Side-chain swaps in a minibinder against S-adenosylmethionine tRNA ribosyltransferase

The target is S-adenosylmethionine tRNA ribosyltransferase.

Target sequence: MTDADIEDRIFALLALRQASVTICPSEVARSLVGEDGAWRDHMLQVRQVAQALAQHQRLRVTRGGVPVDATAPGGPIRLGLPRAEEGGAPTSDPAAAP

Starting binder sequence: SEIERKLRYNFRKYVGKPKSFADLEEFVKDFKDWFQFLLHLKKFKIDKSVERLIDRVLREEYERARRKLEERLRRAQ

Folding the sequences together gives this model.
Amino acid sequence: MTDADIEDRIFALLALRQASVTICPSEVARSLVGEDGAWRDHMLQVRQVAQALAQHQRLRVTRGGVPVDATAPGGPIRLGLPRAEEGGAPTSDPAAAP
Amino acid sequence: SEIERKLRYNFRKYVGKPKSFADLEEFVKDFKDWFQFLLHLKKFKIDKSVERLIDRVLREEYERARRKLEERLRRAQ
Repeated sequence: MTDADIEDRIFALLALRQASVTICPSEVARSLVGEDGAWRDHMLQVRQVAQALAQHQRLRVTRGGVPVDATAPGGPIRLGLPRAEEGGAPTSDPAAAP
Repeated sequence: SEIERKLRYNFRKYVGKPKSFADLEEFVKDFKDWFQFLLHLKKFKIDKSVERLIDRVLREEYERARRKLEERLRRAQ
């Protein structure tokens, strides 16, 4: 199982859903190896691929709706398509615009 | 017992306040697999008896969370 296989599966699963829908890493792992396969062995690799995609702004990784590092410890995460405004700049300077 | 304690602790920590039964059920499925992944990382052997224990305790936690959600939805009406 390659990182490319995982990436392709992540986006294939997300493409079957509406843009606001998320998936979990186990859905990806189970999809690749089947329900009876050793899906637990691949969970770390799935999280690592998800983090690389998130670092390139190609994927959004959340825990309880809050962006997180996909490889950080602490509970279930969700994978989704990036949102243009979700990470919002902390600036309040639109007043310079005409 | 220790597995049971860890499961209840983490479930209650991460379940939050789901807004629908579908959201709660989705979390339960994600959590079950996440918890098994956590045990796997700790090199804990996950045989059928451990899977049954996880299912049993998770059913209890699901029912507890479902009752809380029903109460919230009833009050919002």

All structures and outcomes described here are computed predictions, untested by experiment.

The first variant of the starting binder, Gln36→Met/Phe37→Tyr, alters helix 2, where Gln36 hydrogen-bonds to target Arg40 and Phe37 rests against target Met43, Leu44 and Arg47. It is a far poorer predicted binder, with no reliable placement on the target. Losing a polar amide or adding a hydroxyl beside hydrophobic residues could each be responsible.

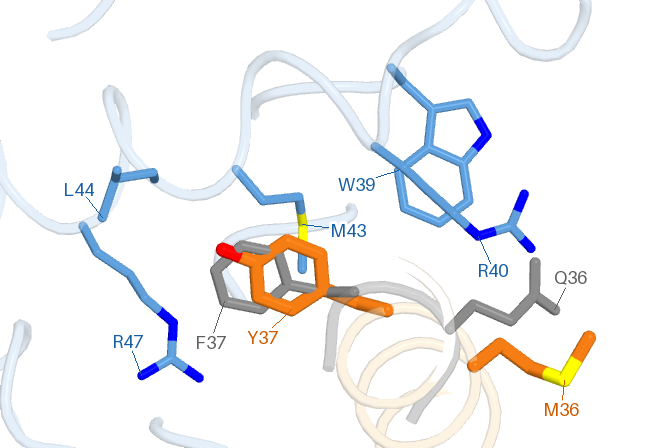
Gln36→Met/Phe37→Tyr, with old side chains gray, new ones orange, and target residues, including Arg40, Met43 and Leu44, blue. Throughout, dashed lines are the polar contacts of just the one model drawn; only those that persist from model to model count as bonds in the text.

Glu26→Gln/Gln36→Phe replaces a salt-bridge partner of target Arg78 and the hydrogen-bond partner of target Arg40. The modelled interaction gets much weaker. No dependable complex forms, possibly because a phenyl ring cannot reproduce the amide's hydrogen bond.

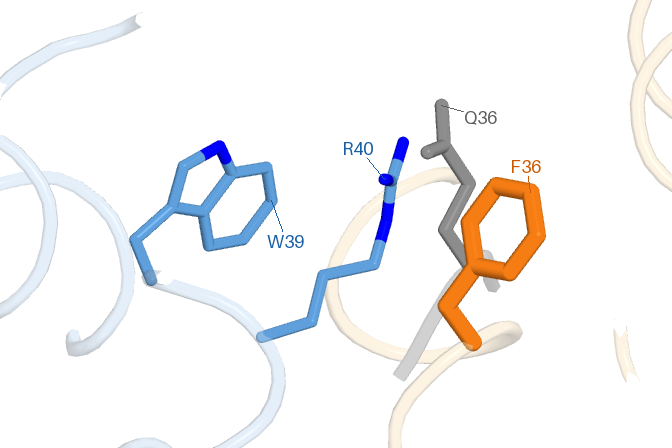
Gln36→Phe beside target Trp39 and Arg40.

Val28→Met/Gln36→Phe pairs the same swap at target Arg40 with one at a helix 2 valine that has no lasting target contact. Predicted binding is again far weaker, and the pose is uncertain. Suspicion falls on the shared Phe36, although it is not tested alone.

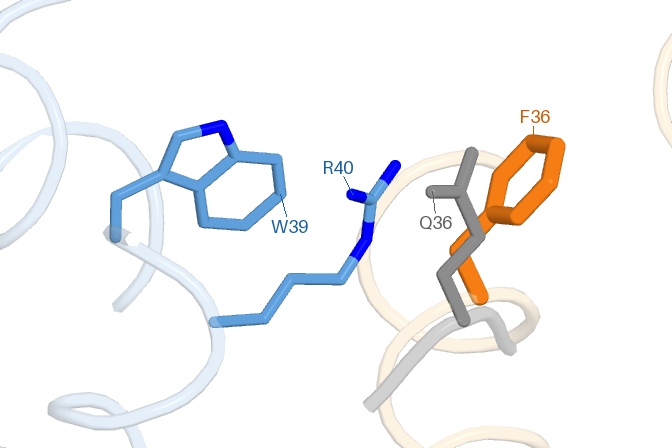
The Gln36→Phe swap of this variant, with target Trp39 and Arg40.

In Gln36→Phe/His40→Glu, both original residues lie against target Arg40, and His40 also hydrogen-bonds to target Asp41. The pair is predicted to weaken binding greatly. The binder finds no settled position, and repulsion between its new glutamate and target Asp41 may contribute.

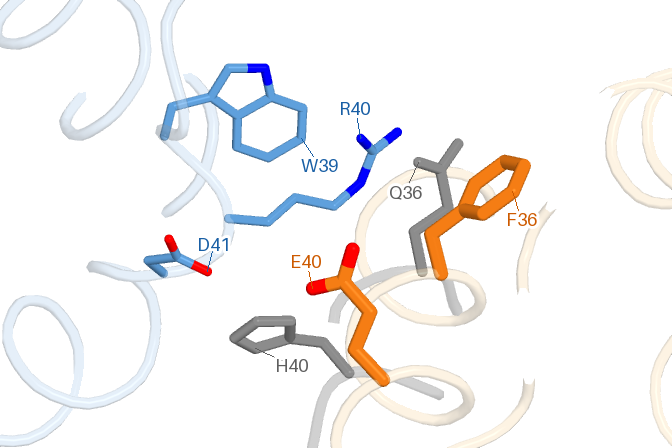
Gln36→Phe/His40→Glu near target Trp39, Arg40 and Asp41.

Asp30→Trp/Trp34→Ser changes an aspartate that touches target Cys24 and pairs with target Arg78, and a tryptophan that covers target Gly75 and Pro76 while hydrogen-bonding to the glycine's backbone. The result is a much poorer predicted binder that cannot be placed reliably. An indole one helical turn away apparently cannot make up for these losses.

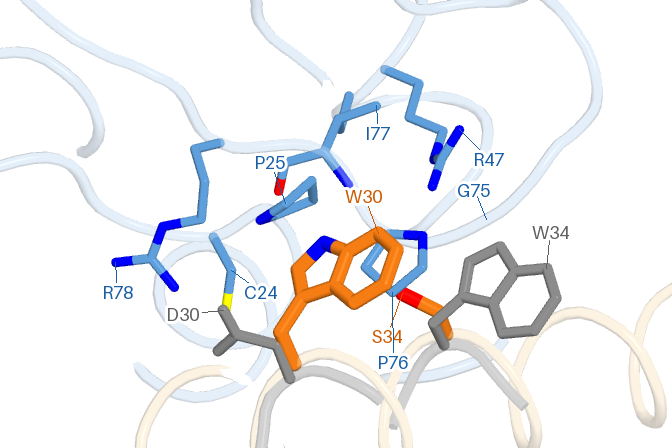
Asp30→Trp/Trp34→Ser laid onto the parent's pose, near target Cys24, Gly75, Pro76 and Arg78.

Trp34→Lys/Phe37→Asn exchanges the rings lying on target Gly75 and Pro76 and around target Met43 for polar side chains. Modelled binding weakens sharply, leaving no clear pose. The likely cost is the nonpolar surface that these rings bury.

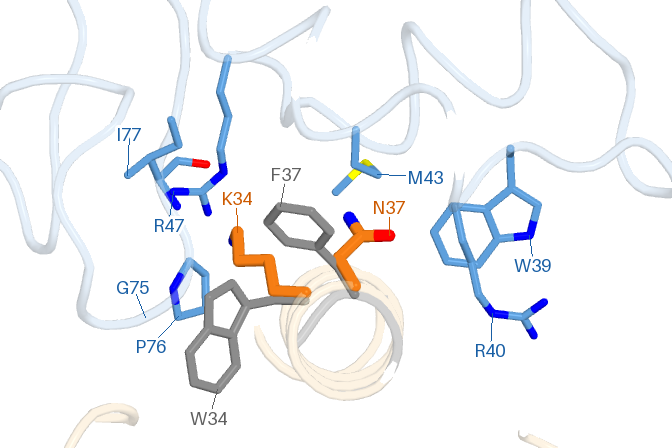
Trp34→Lys/Phe37→Asn superimposed on the parent's pose, with target Met43, Gly75 and Pro76.

Phe31→Gly/Glu51→Asp affects a contact with target Pro76 and a salt bridge from binder helix 3 to target Arg40. This variant is a far poorer predicted binder, and its docking is unresolved. Glycine may destabilize helix 2, while the shorter aspartate may fail to reach the arginine.

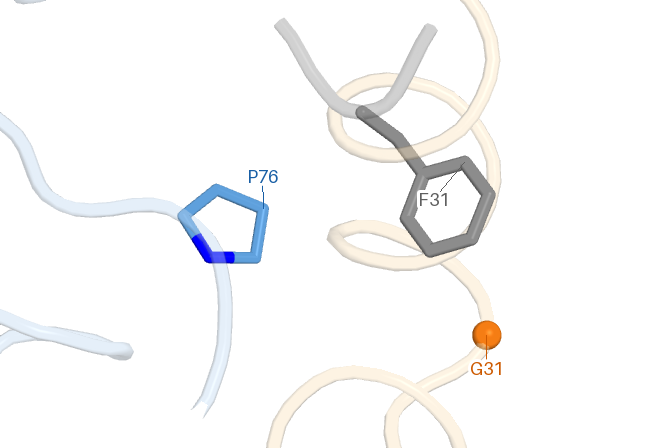
Phe31→Gly overlaid on the parent's pose beside target Pro76.

Gln36→Asp puts an acid in place of the amide bonded to target Arg40. The swap is predicted to weaken binding. Asp36 forms a salt bridge with that arginine, but binder Glu51 loses its own, and binder Phe37 loses contact with target Arg47. The new charge pair seems to displace an existing one.

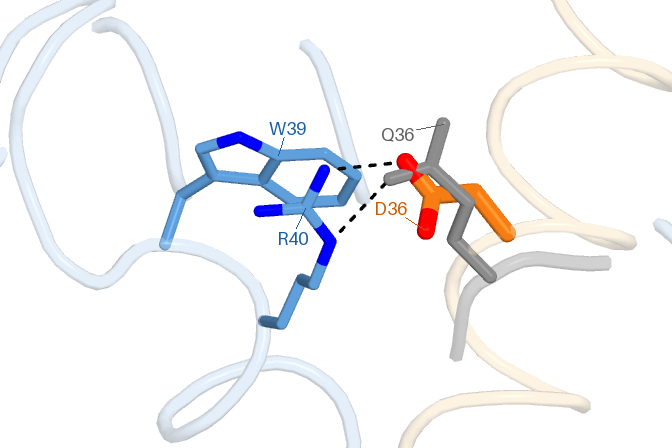
Gln36→Asp next to target Trp39 and Arg40.

Asp30→Trp/Trp34→Tyr returns to the residues that engage target Arg78 and the backbone of target Gly75. The modelled interaction becomes far weaker, without a trustworthy pose. Keeping position 34 aromatic thus appears insufficient when a bulky ring also replaces the acid at 30.

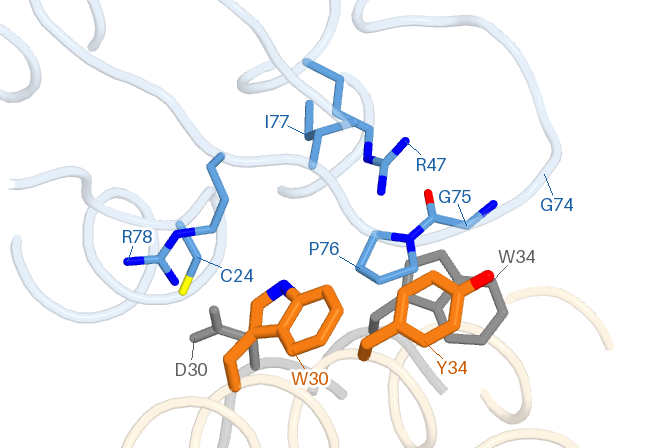
Asp30→Trp/Trp34→Tyr among target Cys24, Gly75, Pro76 and Arg78.

Phe37→Leu changes only the ring that meets target Met43, Leu44 and Arg47. Predicted binding falls steeply, and no well-defined complex emerges. Since leucine is also hydrophobic, the site probably depends on phenylalanine's size or flat shape.

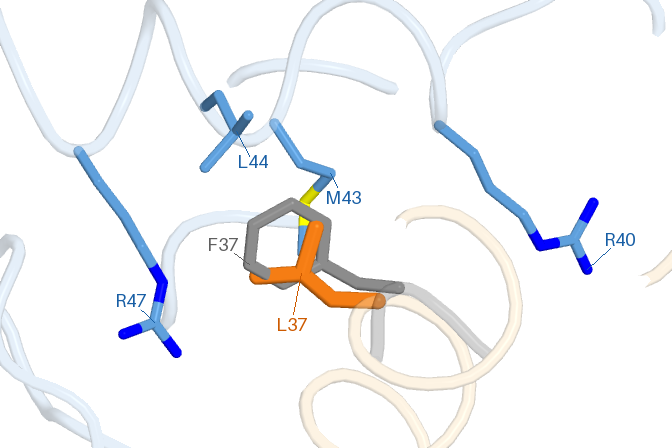
Phe37→Leu facing target Met43, Leu44 and Arg47.

Glu26→Gln/Leu41→Gln neutralizes an acid paired with target Arg78 and replaces a helix 2 leucine that makes no consistent target contact. This variant is a better predicted binder and becomes the parent sequence. Gln26 still lies against target Arg78, without the salt bridge, and Gln41 just grazes target Leu44. These contacts do not explain the gain, and neither swap can be credited alone.

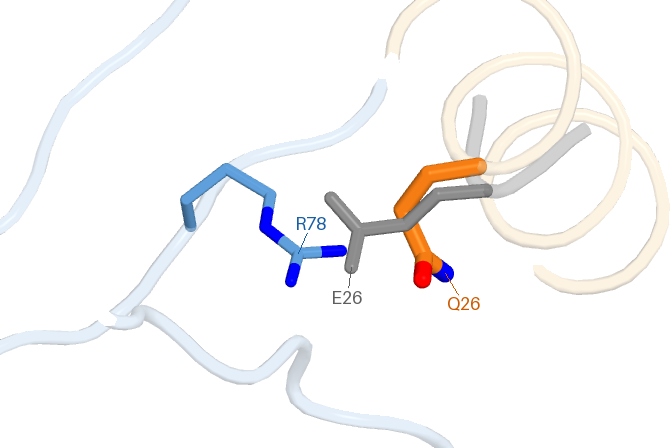
Glu26→Gln alongside target Arg78.

On the new parent sequence, Phe31→Gln replaces the ring that touches target Pro76 in the starting complex. The modelled interaction gets much weaker. Gln31 still reaches the proline, and binder Tyr14 gains a contact with target Arg63. Together with the glycine variant, this suggests that hydrophobic bulk matters at 31, perhaps to support the binder's fold.

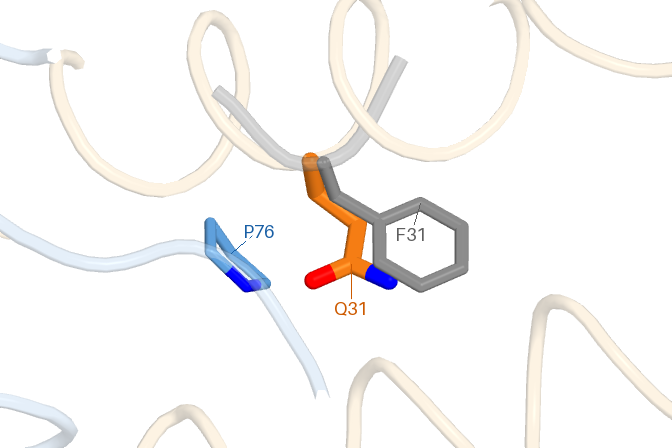
Phe31→Gln next to target Pro76.

Tyr14→Ser/Trp34→Gln removes a helix 1 ring lying on target Gly74 and Gly75, along with the indole on target Gly75 and Pro76. The swaps are predicted to weaken binding severely, and the binder's position becomes uncertain. Glycines leave the backbone exposed, and small or flexible polar side chains may cover it poorly.

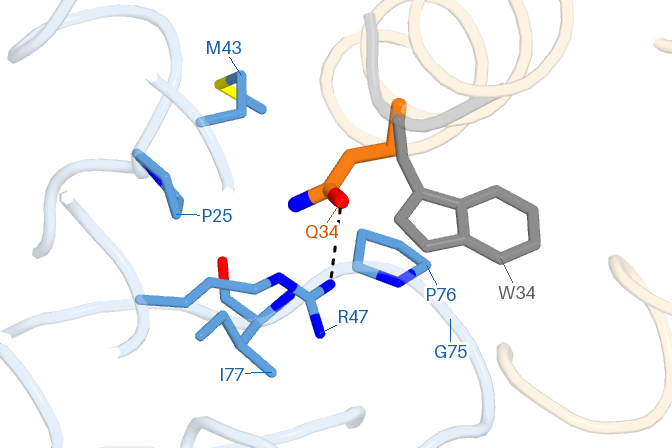
Trp34→Gln near target Arg47, Gly75 and Pro76.

Asp30→Gln/Gln36→Tyr alters the remaining acid bridged to target Arg78 and the amide bonded to target Arg40. A far poorer predicted binder results, with no convincing bound arrangement. Lost charge at 30 and crowding at 36 are both plausible causes.

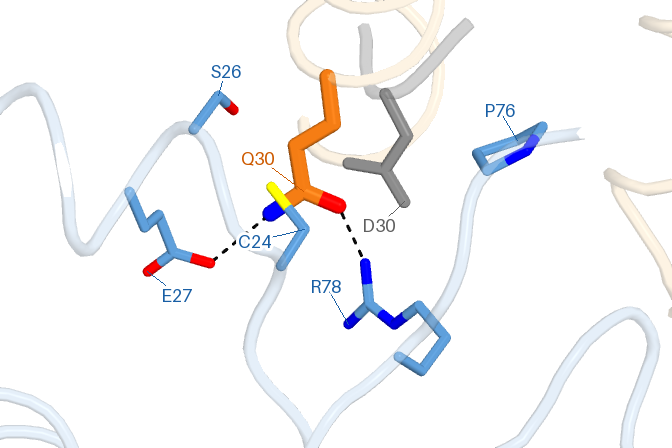
Asp30→Gln with target Cys24, Pro76 and Arg78.

Asp33→Met replaces a residue that hydrogen-bonds to target Ser26, forms a salt bridge with target Arg30 and touches target Trp39. Modelled binding is much weaker. Methionine still contacts the serine and tryptophan but makes neither polar bond, which implies that filling this space is not enough.

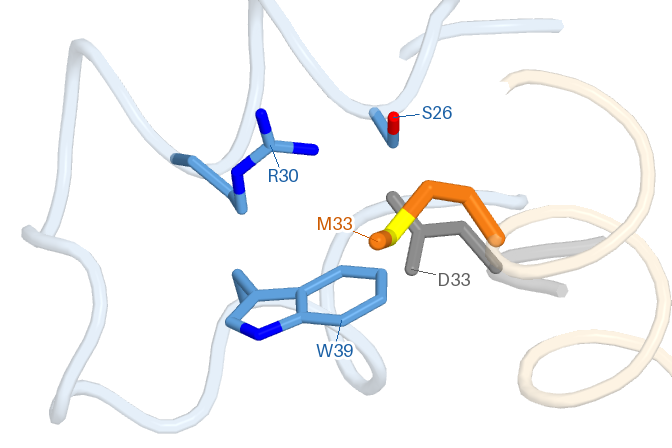
Asp33→Met among target Ser26, Arg30 and Trp39.

Asn10→Asp/Gln36→Leu changes a helix 1 residue with no persistent target contact and, again, the hydrogen-bond partner of target Arg40. The pair is predicted to weaken binding greatly. Asp10 gains no steady contact, Leu36 touches the arginine without bonding to it, and binder His40 no longer rests on target Asp41. The missing amide is a likely cause, though Asp10 may contribute.

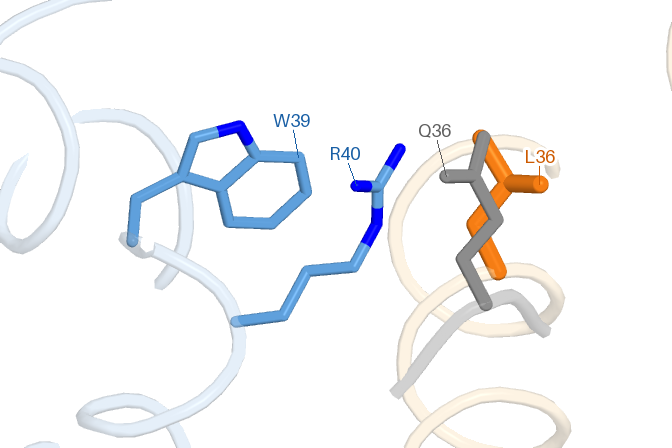
Gln36→Leu beside target Trp39 and Arg40.

Tyr14→Thr/Trp34→His puts smaller residues in place of the rings covering target Gly74, Gly75 and Pro76. The modelled interaction gets stronger, and this variant becomes the parent sequence. Thr14 only brushes the glycines, while His34 stays on target Gly75 and Pro76 and hydrogen-bonds to target Arg47. Unlike glutamine, histidine keeps a flat ring here, which may help to distinguish this pair from Tyr14→Ser/Trp34→Gln.

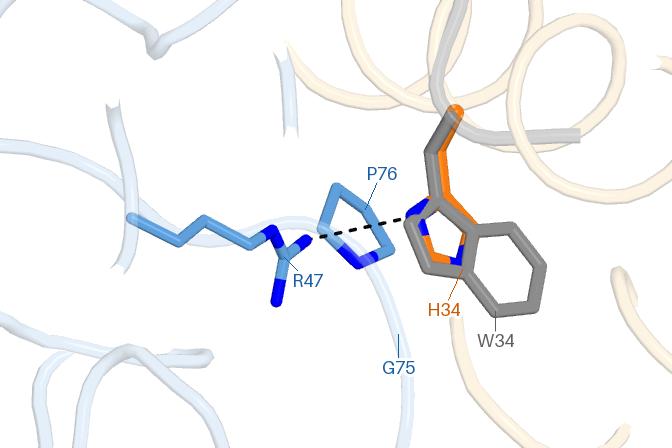
Trp34→His with target Arg47, Gly75 and Pro76.

His34→Trp restores the indole in place of the histidine bonded to target Arg47, keeping Thr14. The swap is predicted to strengthen binding and is retained. Trp34 covers target Gly75 and Pro76 and hydrogen-bonds to the glycine's backbone, so its broader ring probably fits better. This variant differs from the earlier Glu26→Gln/Leu41→Gln parent only by Tyr14→Thr, which marks threonine as favorable in itself, perhaps because it leaves the indole room to settle.

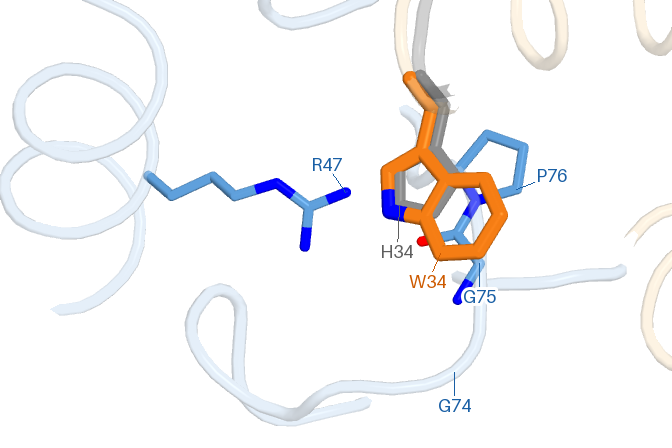
His34→Trp with target Arg47, Gly74, Gly75 and Pro76.

The best design overall is therefore Tyr14→Thr/Glu26→Gln/Leu41→Gln, a far better predicted binder than the start, with a confidently modelled interface.

Final binder sequence: SEIERKLRYNFRKTVGKPKSFADLEQFVKDFKDWFQFLLHQKKFKIDKSVERLIDRVLREEYERARRKLEERLRRAQ

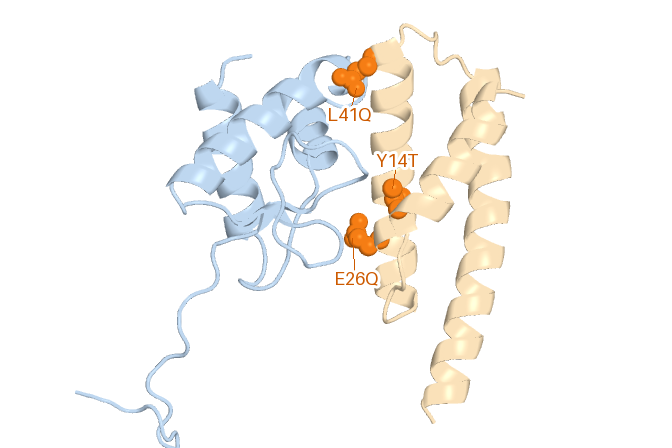
The final complex, with the target pale blue, the binder pale orange and side chains that differ from the start as orange spheres.

The predictions favor an interface carried by binder helix 2, with aromatic rings on the target's less polar patches. Tryptophan suits position 34, over target Gly75 and Pro76, and phenylalanine suits position 37, against target Met43 and Leu44. Binder Phe27 also meets the proline, and Phe31 appears worth keeping even without a steady target contact in the final complex.

Around these rings, the predictions favor specific polar partners: binder Asp30 for target Arg78, binder Asp33 for target Ser26 and Arg30, binder His40 for target Asp41, and binder Gln36 and Glu51 for target Arg40. Of these, only positions 33 and 36 are varied alone. At the margins, threonine is preferred to tyrosine at 14, and glutamines at 26 and 41 are favored as a pair. The changes to avoid, on this computed evidence, are shrinking the rings at 31, 34 or 37, removing the acids at 30 or 33, and replacing the neutral amide at 36 with a hydrophobic side chain or a competing acid.